Side-chain swaps in a minibinder against a Bacteroidota histidine kinase

This site on a histidine kinase from Bacteroidota poses a mixed chemical problem. It is built mostly from loops and presents charged lysine and arginine side chains together with leucines, prolines, histidines and tyrosines, so a binder has to cover nonpolar surface without leaving polar groups buried and unpaired. All structures and outcomes below are a model's predictions, plausible but not confirmed by measurement.

Target sequence: MSNPQWHIGCSGFHYKEWKEIFYPKGLPQRLWLDHYCKHFNTLELNVTFYRFPQLSFLLNWYQKTPANFSFAVKAPRLITHYKKFKAVESPLGDFYATIQEGLKEKLGCVLFQLPAQIHFSEEVLQKIVQHLNPAFVNVVEFRHSSWWQMKVRDTLSRHNISFCGISHPLLPDDVVVNTETVYYRFHGVPHLYYSVYNDSFLQLVVNAIQKAKQAKQIFIYFNNTAQTAAIQNAQYVQQLLTS

Starting minibinder, 73 residues: MHSLDELMPELRKILEALGVEDPEMVLLVFEKQFRDFMKRRHGEGAPDVMTEEEYREFMKEYPELAAWFAKGQ

Predicted structure:
Amino acid sequence: MSNPQWHIGCSGFHYKEWKEIFYPKGLPQRLWLDHYCKHFNTLELNVTFYRFPQLSFLLNWYQKTPANFSFAVKAPRLITHYKKFKAVESPLGDFYATIQEGLKEKLGCVLFQLPAQIHFSEEVLQKIVQHLNPAFVNVVEFRHSSWWQMKVRDTLSRHNISFCGISHPLLPDDVVVNTETVYYRFHGVPHLYYSVYNDSFLQLVVNAIQKAKQAKQIFIYFNNTAQTAAIQNAQYVQQLLTS
Amino acid sequence: MHSLDELMPELRKILEALGVEDPEMVLLVFEKQFRDFMKRRHGEGAPDVMTEEEYREFMKEYPELAAWFAKGQ
């Protein structure tokens, strides 16, 4: 029985609110990624949601991170929010090609977050399955509770697409293990982006993942980054795993 | 006086200007928090309008909202 690989980090890292708490006083911003990598083995790139990734930025991040570091990359909002998987073959193909070339073996997961307005439908589910390239480790994060059905998890599993677990004030917080890749995001409950999670809830999430024998790699990202809650919570989860 | 009908579009503009990840989801959370707060204070049939005192207390309970509205100044 092999132990799964755990990737625990934050969504983004470039936060001025982390100065003098996580980033030492006087540390220049160009060294913030170096400092982050001393504490975490993975990063969810979220700027890629707002701006299509530039190869040069990805290559720079590849070079600045340790050999065993991994990235999750959030897909551009053009694909998930503006076009909603309609006629996205070209921009999606360009996105996959760019992140593969830029991040190479450090590319972990590709995260597709759907907007809250997209409720479950078979049509949307089939568009997701049709468009996502199975050569990549694809993860879908839904933002409406109608997607929490066994049919959705099973359909995604047949195409090796991971259902993203989520801690969010309006959504079910189940750990979902529908592939060998587990992905879970903490957004802050009850105070979106601000709340520090209590230890018992983090223990429950970790224990639920550990019970899933099929999991071979686990990605956990803290998006409660408005202040320093994400750092505290991510480091606590790391401590749980070092026994 | 601070009405839900006025605060929702104000918050939407702020969230969009800040480039927040999913502004519609934040707005849904805000609406629930507003109504839950008012229901605790007034019970069934709570109004969708806060007095200045209620607004201050609400923003103390949800400092993340206070921070967002302050950034819109």

The starting binder met the target mainly through the loop around its Glu21, its second helix, and the stretch from Tyr62 into its fourth helix. Each round was made from, and compared with, the best design so far, called the baseline.

Round 1 made the swap L65F in the fourth helix, where the leucine had no lasting contact with the target. The design ranked far better and became the baseline. The phenylalanine did not engage the target either, so the contacts do not explain the gain, though better packing within the binder is one possibility.

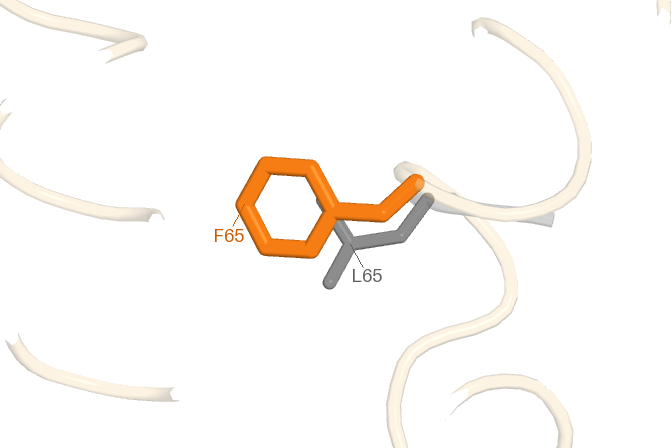
The L65F site, with no target residue near enough to draw; close-ups show old side chains in gray, new ones in orange and target residues in blue. These views use one predicted model apiece and draw its polar contacts as dashes; the discussion ignores those that don't recur across predictions.

Round 2 tried L28F in the second helix, where the leucine grazed the target's Ala116 and Leu170. It scored far below the baseline. The binder could no longer be placed reliably, perhaps because a rigid ring was too bulky for this edge of the interface.

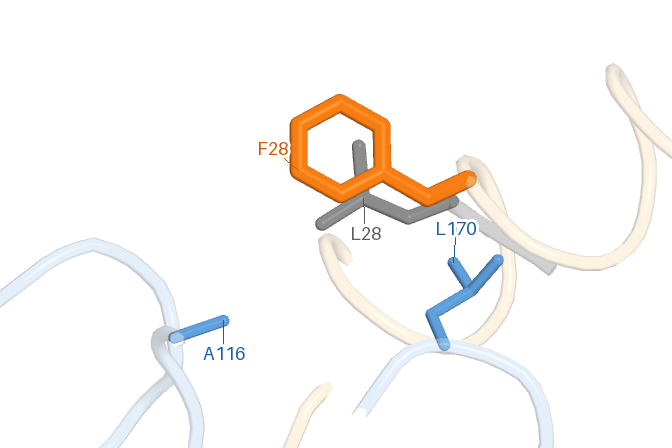
L28F beside target Ala116 and Leu170.

Round 3 combined E21Q, M25H and V29I. Binder Glu21 had formed salt bridges with target Lys74 and Arg143 and a backbone hydrogen bond to Tyr50. In the second helix, Met25 had rested against target Arg143, His168, Leu170 and Leu171, and Val29 against target Pro169 and Leu170. The variant ranked far worse, with no dependable binding arrangement. Losing a charge and making a nonpolar contact more polar could both have hurt, but the effects cannot be separated.

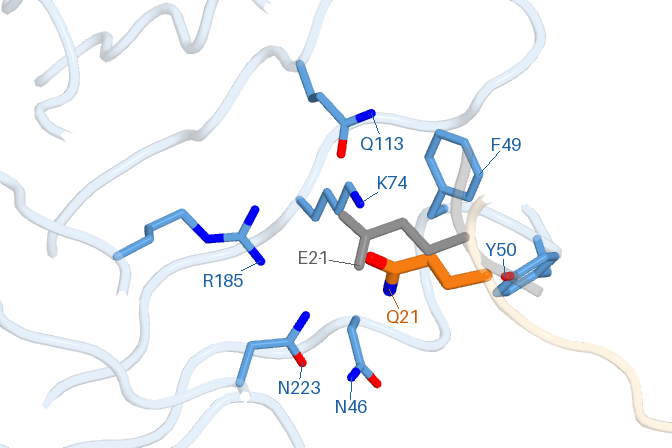
E21Q among target residues including Tyr50, Lys74, Gln113 and Arg185.

Round 4 changed the same glutamate and methionine through E21D and M25E, and added F30I at a second-helix position not in regular contact with the target. This too fell far below the baseline. Asp21 paired with target Arg77 instead and lay against Phe49 and Tyr50, hydrogen bonding to the latter, while Glu25 bonded to target Arg143 and His168. Binder Gly19 lost its bond to target Tyr50, and binder Trp68 left target Tyr193. The new polar pairings apparently did not make up for what was displaced.

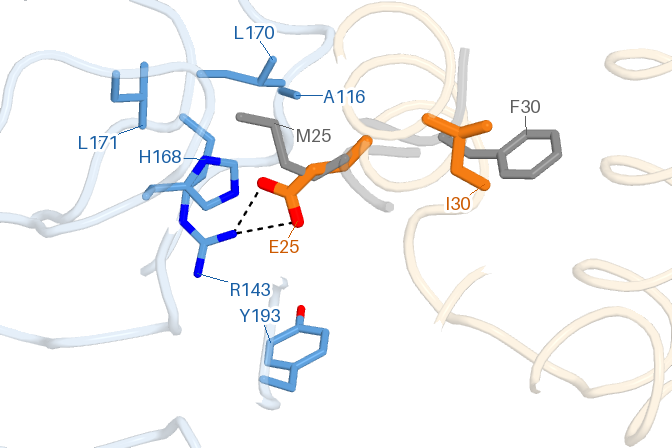
M25E and F30I, with target residues including Arg143, His168, Leu170 and Tyr193.

Round 5 introduced V49R at a loop position outside the interface. The ranking was essentially unchanged, and the baseline was kept. The arginine found no target partner, which probably explains the indifference.

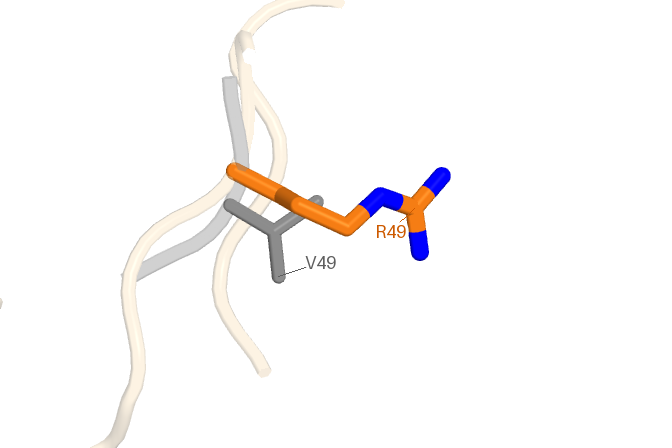
V49R, with no target residue within drawing range.

Round 6 combined F30M, outside the interface, with E64N and A67E in the fourth helix. Glu64 had hydrogen bonded to target His191 and lain against it and Tyr194, which binder Ala67 only brushed. The design scored far above the baseline and replaced it. Asn64 still met both rings but now bonded to the backbone of target Leu192, and Glu67 lay against target Tyr194 and hydrogen bonded to it. Met30 stayed off the target.

The binder's loop also changed partners. Gly19 and Glu21 gave up their backbone bonds to target Tyr50, while Val20 and Glu21 settled against target Tyr193, Glu21 adding a backbone hydrogen bond to it. A closer fit around the target's His191 to Tyr194 loop is a plausible reason for the gain, although no single swap can take the credit.

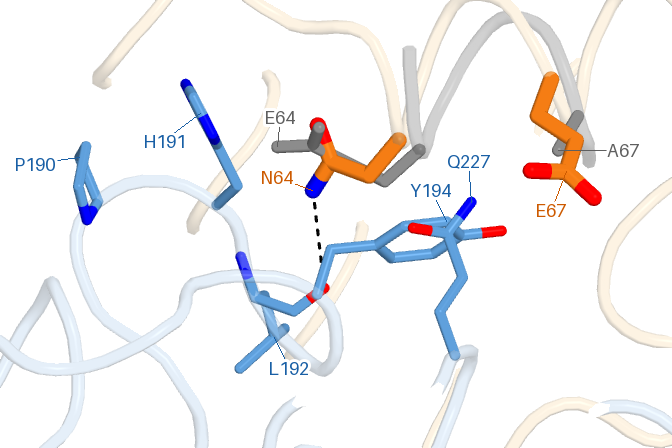
E64N and A67E, with target residues including His191, Leu192 and Tyr194.

Round 7 tested W68F in the fourth helix, where the tryptophan spanned target Tyr193 and Tyr194. It ranked far worse than the new baseline. The phenylalanine reached only Tyr193, and binder Glu21 left that residue to bond with target Tyr50 again. The larger indole ring seems necessary to cover both tyrosines.

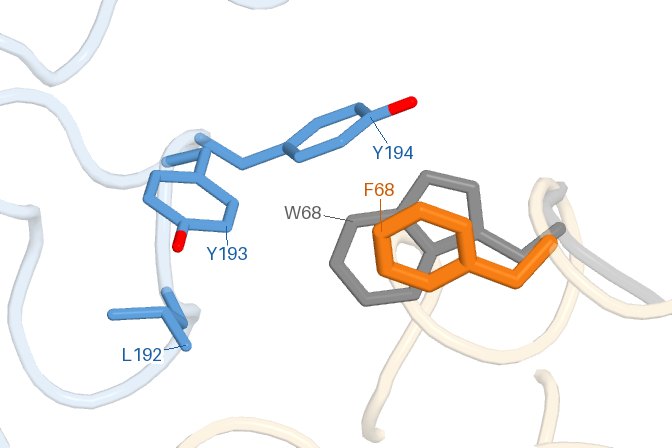
W68F beside target Leu192, Tyr193 and Tyr194.

Round 8 made V20Y at the loop valine that leaned on target Tyr193. The result scored below the baseline. The new ring still met Tyr193, but neighbouring Glu21 lost its hold on target Tyr193 and Asn223, suggesting that the added bulk shifted the binder's loop.

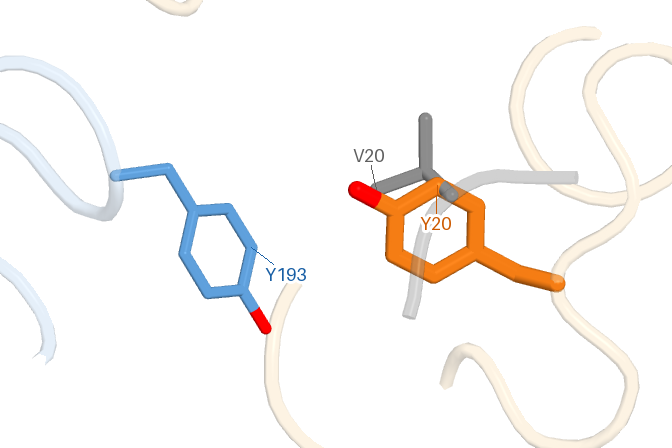
V20Y and target Tyr193, with the old binder laid onto the new pose.

Round 9 placed M25I, L28P and K32H in the second helix. All three original residues had touched target Leu170, Leu28 only lightly, and Met25 had also reached target Arg143, His168 and Leu171. The design ranked far worse, and its position on the target became uncertain. Proline lacks the backbone hydrogen that a helix uses for bonding and is a natural suspect, but it was not tested alone.

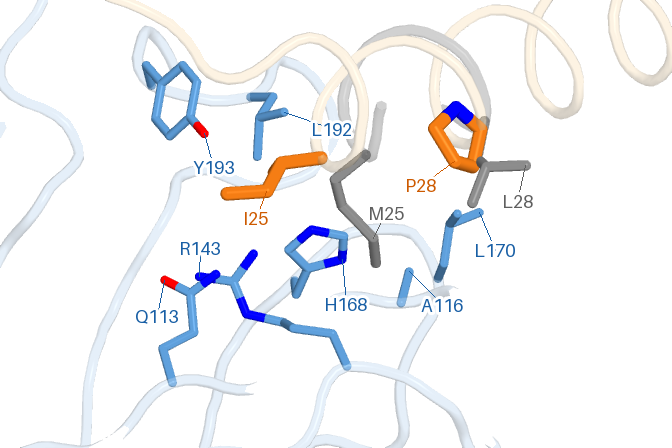
M25I and L28P, with target residues including Ala116, Arg143, His168 and Leu170.

Round 10 changed the binder's C-terminal residue, which had no stable target partner, with Q73R. It scored about level with the baseline and was not adopted. The arginine likewise stayed out of the interface.

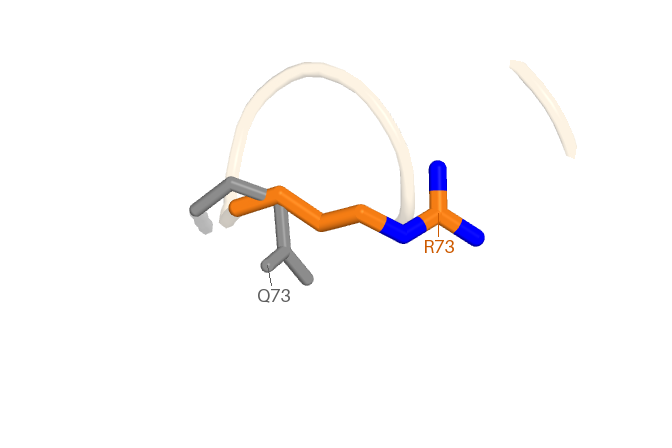
Q73R, with no target residue close enough to show.

Round 11 combined E21R, V29L and Y62R. Glu21 by now paired with target Lys74 and bonded to Tyr193 and Asn223. Val29 sat against target Pro169, Leu170 and Leu192, and the loop residue Tyr62 against target His191. The variant ranked far worse. Arg21 touched target Tyr193 and bonded to Asn223 and Thr225 but had no salt bridge, Leu29 missed target Leu192, and Arg62 found no partner. Binder Asp22, Val26 and Gln33 also lost contacts. A positive charge near the target's lysine was probably unfavorable, though the other swaps may have contributed.

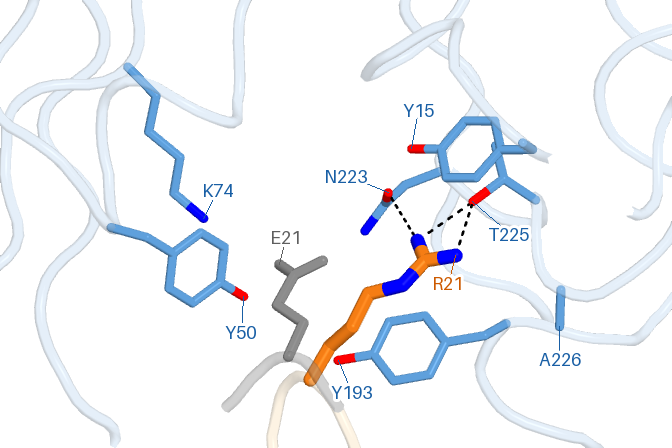
E21R among target residues including Lys74, Tyr193, Asn223 and Thr225.

Round 12 tried N64Y, replacing the asparagine that touched target His191 and Tyr194 and bonded to the Leu192 backbone. It scored far below the baseline. The tyrosine touched the same residues without the hydrogen bond, and binder Val20 and Glu21 came away from target Tyr193. A compact amide appears to suit this spot better than a large ring.

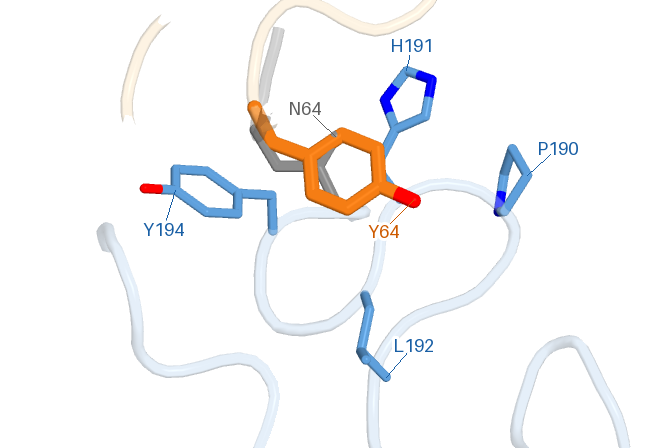
N64Y beside target Pro190, His191, Leu192 and Tyr194.

Round 13 returned to the leucine that skimmed target Ala116 and Leu170, with L28M. The two designs ranked about equally, so the leucine stayed. Met28 made fuller contact with both residues, while binder Met25 moved from target Leu170 and Leu171 to Ala116. A flexible chain was seemingly tolerated where phenylalanine was not, but only redistributed the packing.

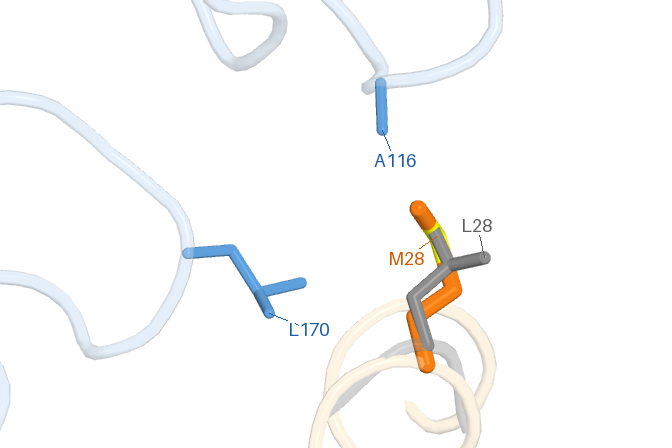
L28M beside target Ala116 and Leu170.

Round 14 combined G19N, E21S and V29I. Gly19 had been in faint contact with target Tyr50, Glu21 had held target Lys74, Tyr193 and Asn223, and Val29 had covered target Pro169, Leu170 and Leu192. The design ranked far worse. Asn19 bonded to target Tyr50 and Arg77, but Ser21 touched only target Phe49, and Ile29 no longer met target Leu192. Binder Val20, Asp22 and Trp68 lost contacts too. Serine has neither the reach nor the charge of glutamate, which may account for part of the drop.

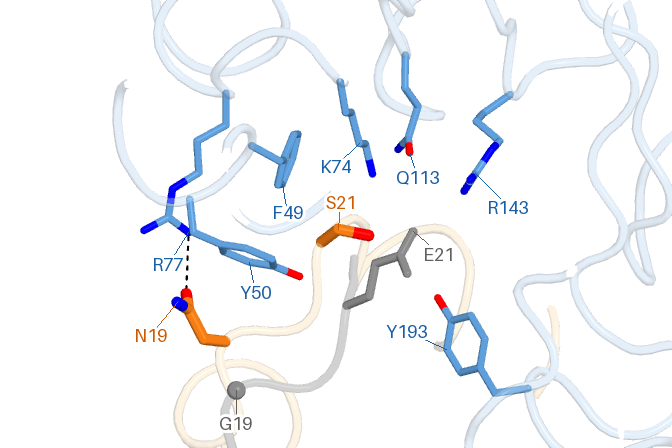
E21S and G19N, with target residues including Phe49, Tyr50, Lys74 and Arg77.

Round 15 made Y62H where the tyrosine rested on target His191. The ranking hardly moved, and the baseline stood. The histidine kept only a marginal contact, so close packing here seems to matter little.

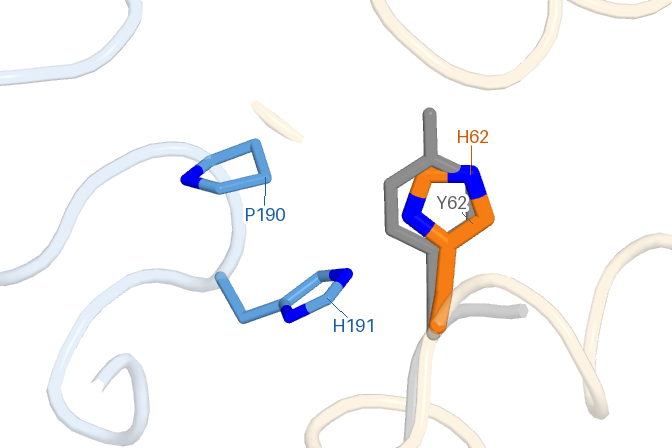
Y62H beside target Pro190 and His191.

Round 16 combined E21V, Y62T and N64Q, altering the binder's partners for target Lys74, His191 and the Leu192 backbone, respectively. It scored far below the baseline and gave no trustworthy placement. Valine cannot form a salt bridge and glutamine may be too long for the backbone bond, but there were no reliable contacts to check either idea against.

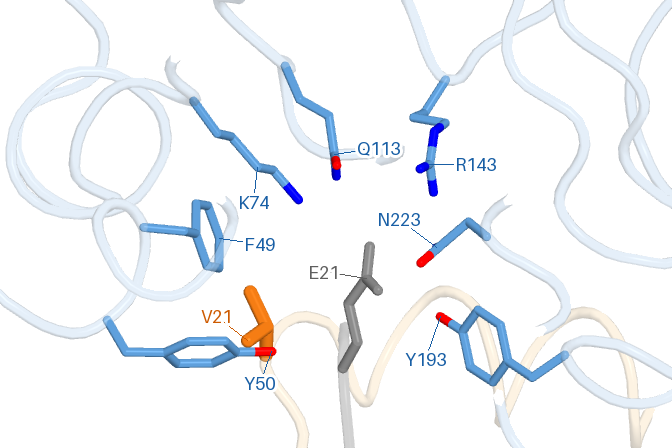
E21V laid onto the earlier design's pose, with target residues including Lys74, Tyr193 and Asn223.

Round 17 applied E21D, N64E and W68Y to the residues that held target Lys74, the Leu192 backbone, and the Tyr193 and Tyr194 pair. The variant ranked far worse. Asp21 kept the salt bridge but traded target Tyr193 for Tyr50, Glu64 bonded to target His191 instead of Leu192, and Tyr68 scarcely reached target Tyr193. Keeping the charge at position 21 was apparently not enough when the fit around the target's tyrosines loosened.

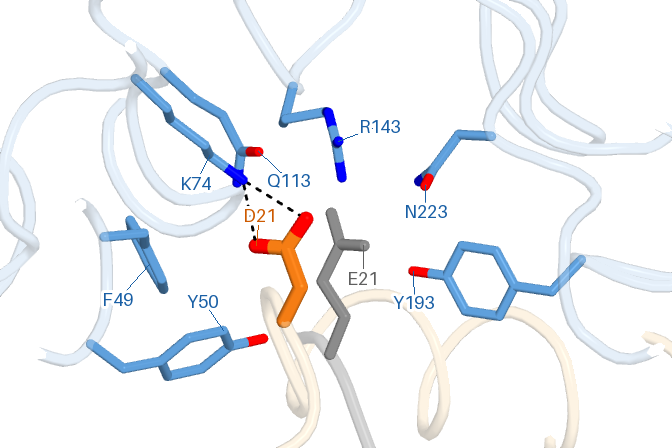
E21D among target residues including Tyr50, Lys74 and Tyr193.

Round 18 tested M25E alone, at the methionine lying against target Arg143, His168, Leu170 and Leu171. It scored below the baseline. The glutamate gained a salt bridge to Arg143 and a hydrogen bond to His168 but left both leucines, and the binder's loop slipped from target Tyr193 toward Phe49 and Tyr50. The new bonds probably did not repay the lost nonpolar contact and the cost of stripping water from a charge.

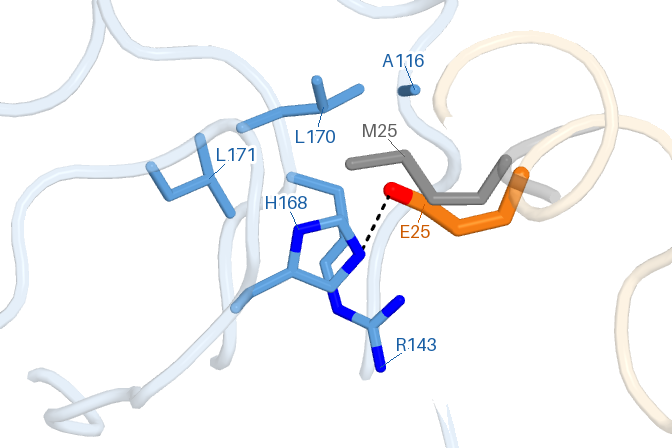
M25E with target Ala116, Arg143, His168, Leu170 and Leu171.

The best design overall came from round 6. It carried L65F, F30M, E64N and A67E, ranked far better than the start, and had a confidently predicted interface.

Final sequence: MHSLDELMPELRKILEALGVEDPEMVLLVMEKQFRDFMKRRHGEGAPDVMTEEEYREFMKEYPNFAEWFAKGQ

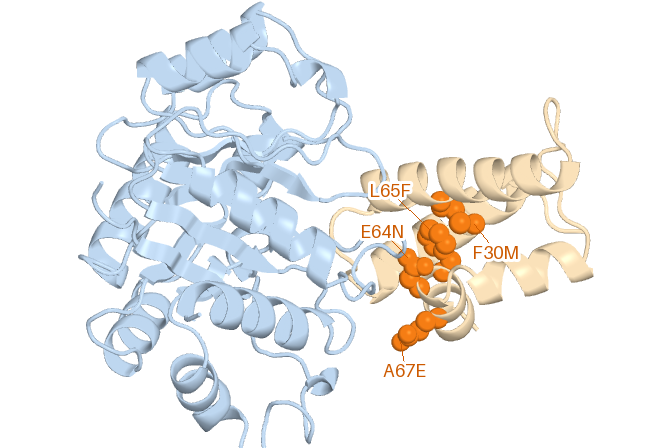
The final complex, with the target in pale blue, the binder in pale orange and the side chains that differ from the start as orange spheres.

The predictions favor a binder that holds the target's His191 to Tyr194 loop with both its own loop and its fourth helix. In that helix they favor a short amide at 64 for the target's Leu192 backbone and tryptophan at 68 across both tyrosines. Binder Glu67 added a bond to target Tyr194, though it was never tested alone. In the binder's loop they favor a compact valine at 20 and glutamate at 21, which reached target Lys74, Tyr193 and Asn223; every design lacking it ranked far worse, but always carried other swaps. The second helix appears best served by nonpolar Met25 and Val29 against the target's His168 to Leu171 stretch, with the evidence firmer for the methionine. Binder Asp22, Val26 and Gln33 also carried contacts but were not varied, and Phe65 helped without any lasting target contact.

The predictions argue against aromatic rings at binder positions 20, 28 and 64, a smaller ring at 68, and an acid at 25. Arginines added outside the interface brought no benefit, and every single swap that pulled binder Glu21 off target Tyr193 ranked worse, even when it made new bonds of its own.